A minibinder against a Nocardia ester cyclase

The surface this binder covered ran across the target's strands and onto an adjoining helix, mixing aromatic and aliphatic patches with charged side chains and exposed backbone. The 72-residue binder laid three helices over it and paired its one strand with the target's.

Target sequence: MTPRGVLTDRAAIRERYVELFDGLTEDKFEVLSRYYGENFFIDESHWYGRATGMFLGIPGGNRPVDFRVLHVCELRDGRMSKEQVWLDTAAIMQQLAPAQ

Starting binder: QSESLIEKVIEAFKKNNKNTEEVTEVEGDITVEELKELLQEALKESKSKSKELFGFLKSVIEAYAENVKRYQ

Structure prediction before any mutation:
């Protein structure tokens, strides 16, 4: 999964999610917070699982991984116009680093 | 304003997670039903053996639906 730039093509977006599902296997999650506004919503969760494939371009090695993920989504005329995904990539890379 | 709150929430996230990065930005024009379908199709095409979307994606879909309900 190597996100760069802006995805505006549904086929490209779908492929991004295929890569996500290829790389991770879920154990559990919890919703940490949600915020709502007239033209946006925000959702933060903590996800727990294993990196059973490639995640963020890193071979997972079937290792446990957990992270907080923030979704910031904007709406226009009741339709989602923009989605931003924020991750603690340093924490993920530390968990998926070669053995020390 | 919506931009100010968004910025504050992102800043709070960064403070709780030392080295955060925006991993992806998606621009489009999609309904909640279309998003669900897109995600389900991606799951079906993937190597995953799960029939369920990841919980944080289900959570996003729920938040989207709630926003539409509140502000439609």
């Amino acid at each position: 999964m190597t996100p760069r730039g802006v995805l505006t093509d549904r086929a490209a977006i779908r492929e991004r999610y295929v890569e996500l599902f290829d790389g991770l296997t879920e154990d559990k999650f919890e919703v940490l917070s949600r915020y709502y506004g007239e033209n946006f919503f925000i959702d933060e969760s903590h996800w727990y699982g294993r990196a059973t494939g490639m995640f963020l371009g890193i071979p997972g090695g079937n290792r446990p991984v957990d992270f907080r993920v923030l979704h910031v989504c904007e709406l226009r005329d009741g339709r989602m116009s923009k989605e931003q995904v924020w991750l603690d990539t340093a924490a993920i890379m530390q968990q998926l680093a070669p053995a020390q | 304003q919506s931009e100010s709150l968004i910025e504050k929430v992102i800043e709070a996230f960064k403070k709780n997670n030392k080295n955060t990065e925006e991993v992806t930005e998606v621009e489009g024009d999609i309904t909640v039903e279309e998003l669900k379908e897109l995600l389900q199709e991606a799951l079906k095409e993937s190597k995953s053996k799960s029939k369920e979307l990841f919980g944080f994606l289900k959570s996003v879909i729920e938040a989207y639906a709630e926003n539409v309900k509140r502000y439609q």

All structures and binding effects here were computed, and would need experiments to confirm them. Each design was compared with the baseline, the best sequence up to that point.

Carrying Lys47Gly, the first design was predicted to attach about as firmly as the starting binder. This loop lysine had rested against the target's Asp22, but its hydrogen bond came from the backbone and survived with glycine. The side chain seemed dispensable, and the baseline stayed.

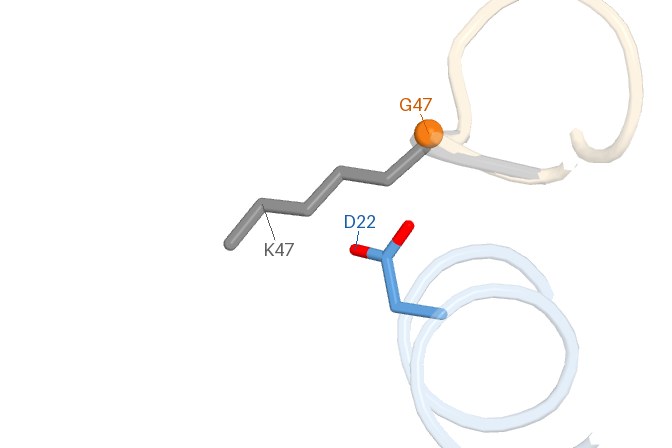
Lys47Gly beside target Asp22, with the old side chain in gray, the new in orange and target residues in blue. Dashes in these pictures mark polar contacts in a single prediction; only those that persist from model to model count as bonds in the text.

With Asn67Arg, the modelled binder held the target less firmly. From the third helix, asparagine had hydrogen-bonded to the target backbone at Gly37 and Phe40. Arginine reached Gly37 and Glu38 instead, suggesting that the shorter amide fitted this backbone better. It was dropped.

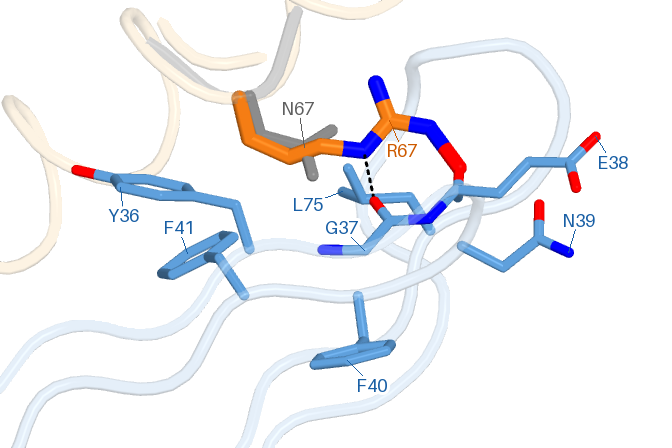
Asn67Arg with target Gly37, Glu38 and Phe40.

Adding Gly28Phe was expected to tighten binding. Just past the binder's strand, glycine had offered only a backbone hydrogen bond to the target's Ser81. Phenylalanine kept it and lay against Ile13, Met80 and Glu83, probably burying enough nonpolar surface to outweigh lost binder contacts with Arg10. This became the baseline.

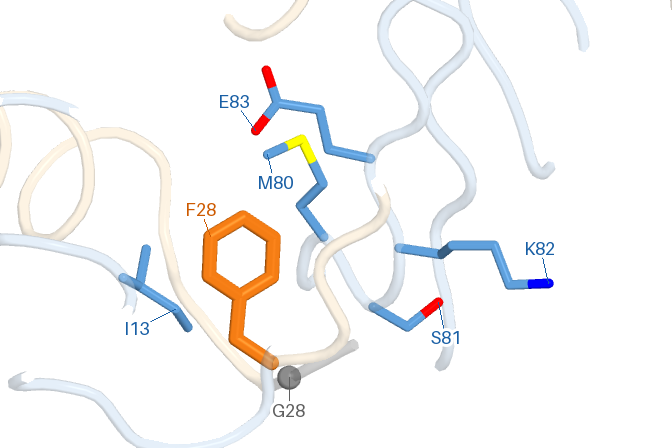
Gly28Phe among target Ile13, Met80, Ser81 and Glu83.

Against that baseline, Phe28Val, Ala42Pro, Glu62Lys and Tyr71Met together left a far poorer predicted binder. Valine no longer reached the target's Ile13, lysine gave up a salt bridge to Arg34, and methionine left the Tyr36 to Glu38 stretch. Proline touched more of the target but may have strained the binder's second helix. The blame could not be divided, and all were discarded.

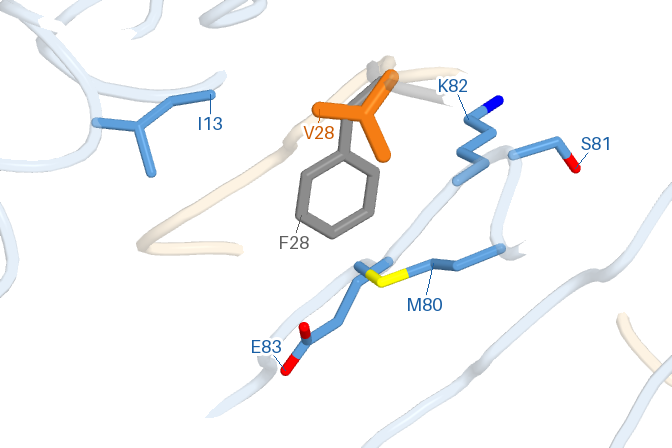
Phe28Val near target Ile13, Met80, Ser81 and Glu83.

Carrying Ser59Val, the binder was predicted to attach less firmly. The serine, in the third helix, had hydrogen-bonded to the target's Arg34 and Asp43. Valine had no hydroxyl, and its contact with Phe29 was apparently poor compensation. Serine stayed.

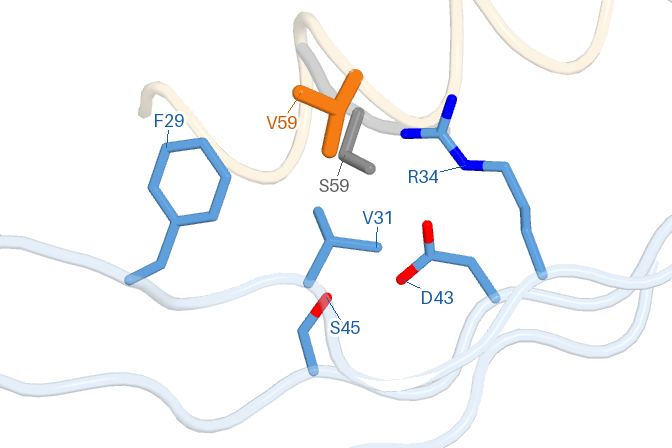
Ser59Val with target Phe29, Arg34 and Asp43.

With Ile10Arg, Val23Ile, Phe54Met and Tyr71Ala, the computed hold on the target weakened, and the set was dropped. Arginine in the first helix gained a hydrogen bond to the target's Gln84 but lost Val72, while Ile23 reproduced valine's contacts. Methionine lost Glu26 and Trp47, and Ala71 made no lasting contact. Lost packing was a plausible cause, though no substitution was isolated.

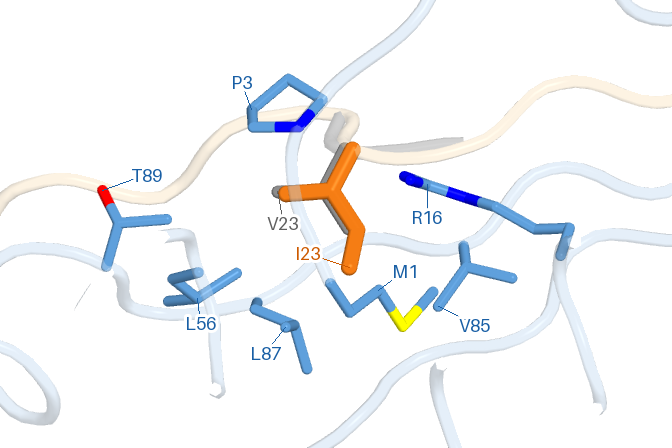
Val23Ile beside target Val85 and Leu87.

Adding Ser59Arg was expected to weaken binding. Arginine touched the target's Phe29 and Val31 and had a backbone hydrogen bond to Arg34, but it lost the bond to Asp43 and set its positive charge close to Arg34. Neither replacement had reproduced serine's side-chain bonds, so a small hydroxyl seemed to suit this site. The baseline stood.

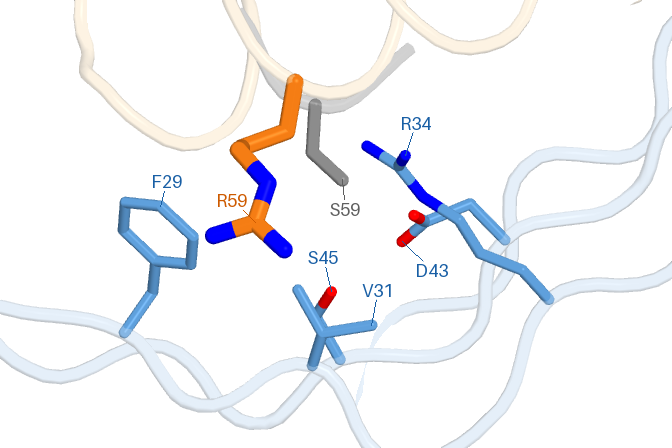
Ser59Arg with target Phe29, Val31, Arg34 and Asp43.

Against the baseline, Thr31Tyr, Glu41Gln, Phe54Met and Glu62Gln left predicted binding about unchanged. Tyrosine added a hydrogen bond to the target's Arg79, Gln41 settled against Arg14, and Gln62 replaced the Arg34 salt bridge with a hydrogen bond. Methionine still covered Leu20, Phe21, Leu24 and Trp47, losing Glu26. Gains and losses may have cancelled, and none was kept.

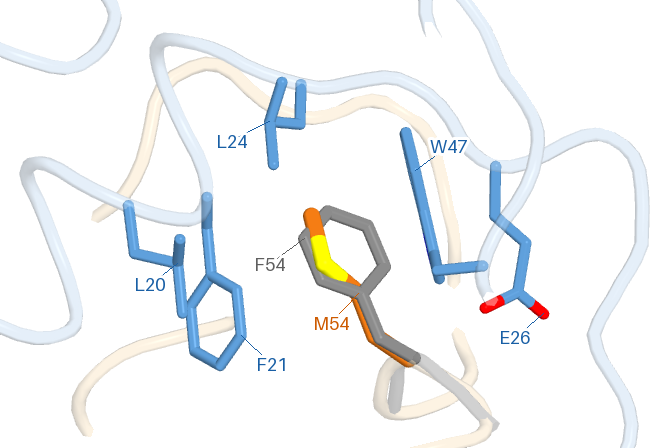
Phe54Met against target Leu20, Phe21, Leu24, Glu26 and Trp47.

Carrying Glu22Lys, the binder was predicted to attach more firmly. Both side chains lay along the target's Gln84 and Trp86 from the binder's strand, and lysine lost a contact with Thr2. Binder Glu25 gained a hydrogen bond to Gln84, but the first helix shed some packing, so the contacts did not clearly explain the gain. Lys22 joined the baseline.

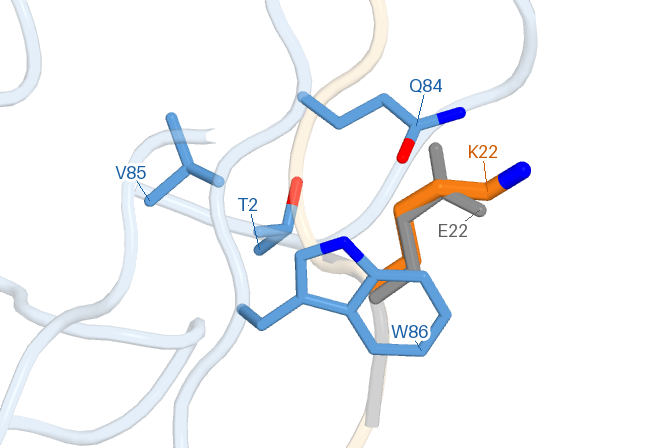
Glu22Lys beside target Thr2, Gln84 and Trp86.

With Tyr64Phe, the modelled binder held on about as firmly. The ring, in the third helix, stayed against the target's Phe41, Leu75 and Met80 and also touched Arg79, while the hydrogen bond to the Met80 backbone disappeared. The ring apparently mattered more than its hydroxyl. Tyrosine was retained.

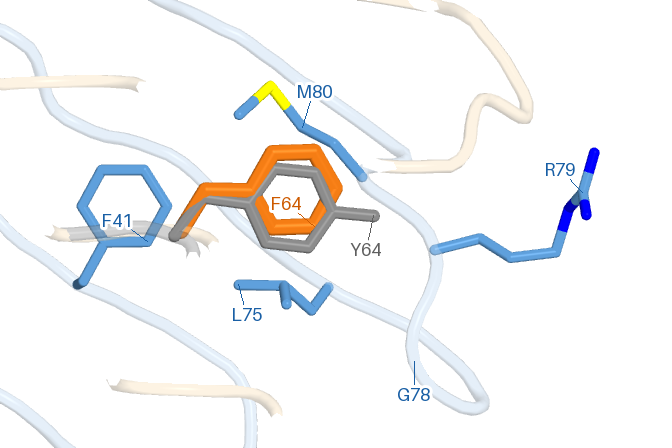
Tyr64Phe among target Phe41, Leu75, Arg79 and Met80.

Adding Thr24Ser was expected to make little difference. Serine preserved this strand position's hydrogen bond to the target's Arg16 and its backbone pairing with Val85, losing only the packing against Arg16. Threonine's methyl seemed to contribute little, and the baseline was unchanged.

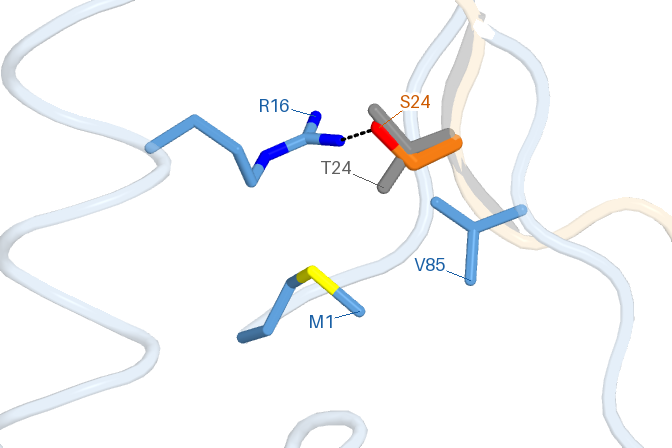
Thr24Ser with target Arg16 and Val85.

Against the baseline, Glu21Ala, Phe28Met, Asp29Glu and Ala42Ile made a poorer predicted binder. Alanine lost a hydrogen bond to the target's Thr89. Methionine kept Ile13 but swung from Met80 and Glu83 toward Thr8, Asp9 and Arg10, and Glu29 traded the Arg79 salt bridge for one with Arg76. Isoleucine added contacts with Arg14 and Val18. The rearranged loop may have been costly, but the four could not be separated, and all were dropped.

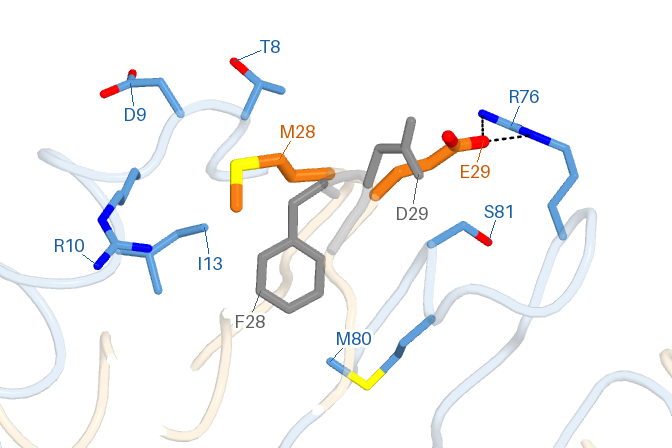
Phe28Met and Asp29Glu near target Arg10, Ile13, Arg76 and Met80.

Carrying Thr24Ala, the binder was predicted to attach with much the same firmness. The hydrogen bond to the target's Arg16 was now gone, while pairing with Val85 persisted. Together with the serine result, this suggested that the position worked mainly through its backbone. Threonine stayed.

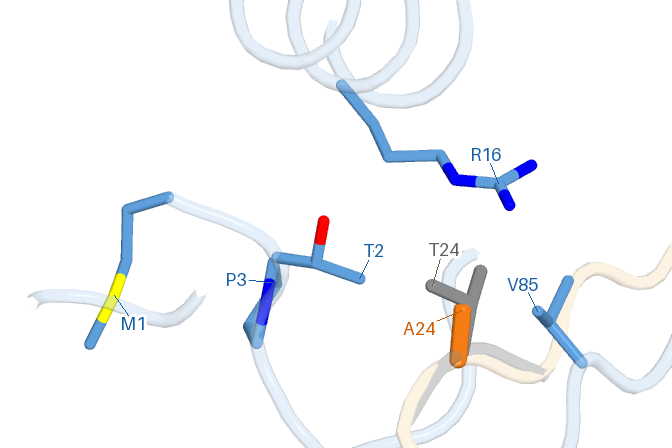
Thr24Ala with target Arg16 and Val85.

With Tyr71Lys, the computed grip was weaker, and the substitution was not kept. Near the end of the third helix, tyrosine had covered the target's Tyr36, Gly37 and Glu38. Lysine hydrogen-bonded to Asn39 and the Glu38 backbone but left Tyr36 and Gly37, and binder Gln72 lost its contacts too. A broad ring appeared worth more here than the new polar bonds, consistent with the earlier sets that removed it.

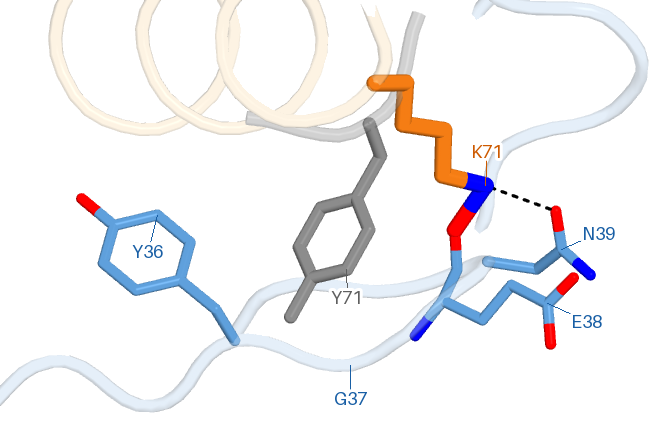
Tyr71Lys with target Tyr36, Gly37, Glu38 and Asn39.

Adding Thr20Ala, Val26Phe, Lys47Gly and Ala63Thr was expected to tighten binding. In the strand, Phe26 kept valine's contacts with the target's Leu7 and Ile13 and extended to Arg16, Tyr17 and the body of Glu83. Thr63 still touched Phe41 and added hydrogen bonds to Arg34 and Asp43. Ala20 only grazed Trp86 and its neighbors, and Gly47 kept its backbone bond to Asp22. The ring and hydroxyl were the likeliest contributors, though neither was tested alone. All four entered the baseline.

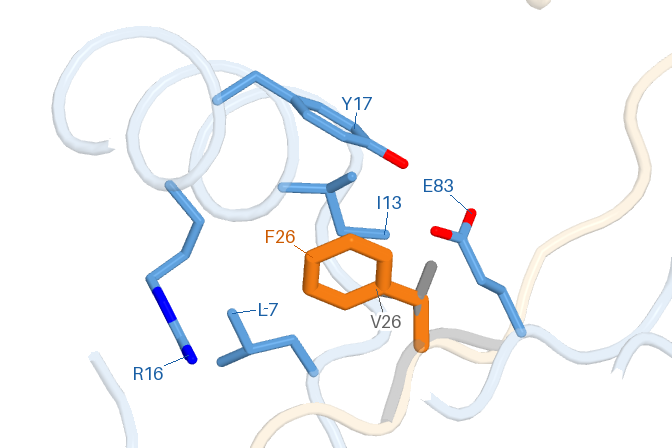
Val26Phe among target Leu7, Ile13, Arg16, Tyr17 and Glu83.

Against this baseline, Leu39Ile left predicted binding essentially unchanged. From the second helix, isoleucine kept the contact with the target's Tyr17 and added Phe21, which binder Leu53 stopped touching. It looked like an even exchange, and leucine stayed.

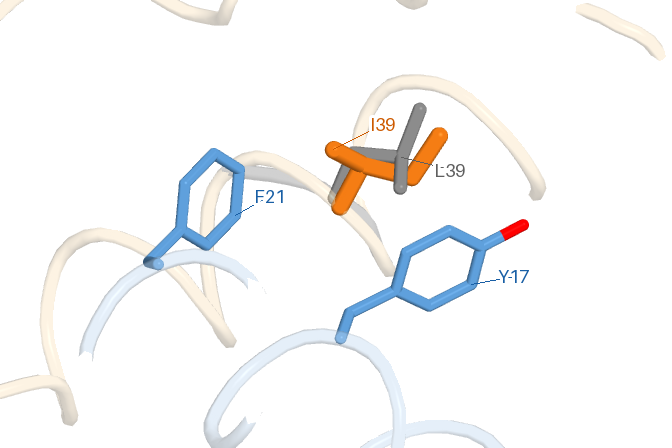
Leu39Ile beside target Tyr17 and Phe21.

The best design therefore carried Thr20Ala, Glu22Lys, Val26Phe, Gly28Phe, Lys47Gly and Ala63Thr. It was predicted to bind far better than the starting sequence, with a confidently modelled interface.

Final binder: QSESLIEKVIEAFKKNNKNAEKVTEFEFDITVEELKELLQEALKESGSKSKELFGFLKSVIETYAENVKRYQ

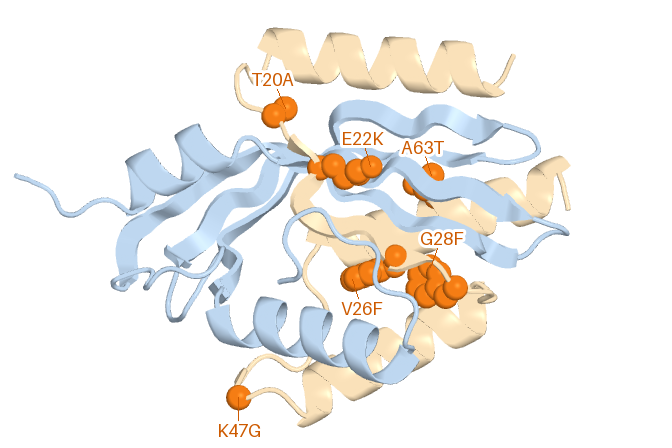
The final complex, with the target in pale blue, the binder in pale orange and side chains that differ from the start as orange spheres.

Overall, the predictions favored a binder that paired its backbone with the target's from Met80 to Leu87 and set aromatic rings beside that pairing. Phenylalanine at binder position 28, against the target's Ile13 and Met80, had the clearest support. Phe26, Thr63 and their companions were supported only as a group, and Lys22 helped for unclear reasons. Hydrophobic binder residues, including Ile10, Phe13, Phe54 and Phe56, covered much of the remaining surface, although none was tested alone.

Along the binder's third helix, the models favored small hydroxyls at 59 and probably 63 for the target's Arg34 and Asp43, a ring at 64 with or without its hydroxyl, asparagine at 67 for the exposed backbone, and tyrosine at 71. Positions 24, 39 and 47 tolerated the changes tried. The predictions argued against valine or arginine at 59, arginine at 67 and lysine at 71 and, less directly, against giving up the ring at 28 or putting proline in the second helix.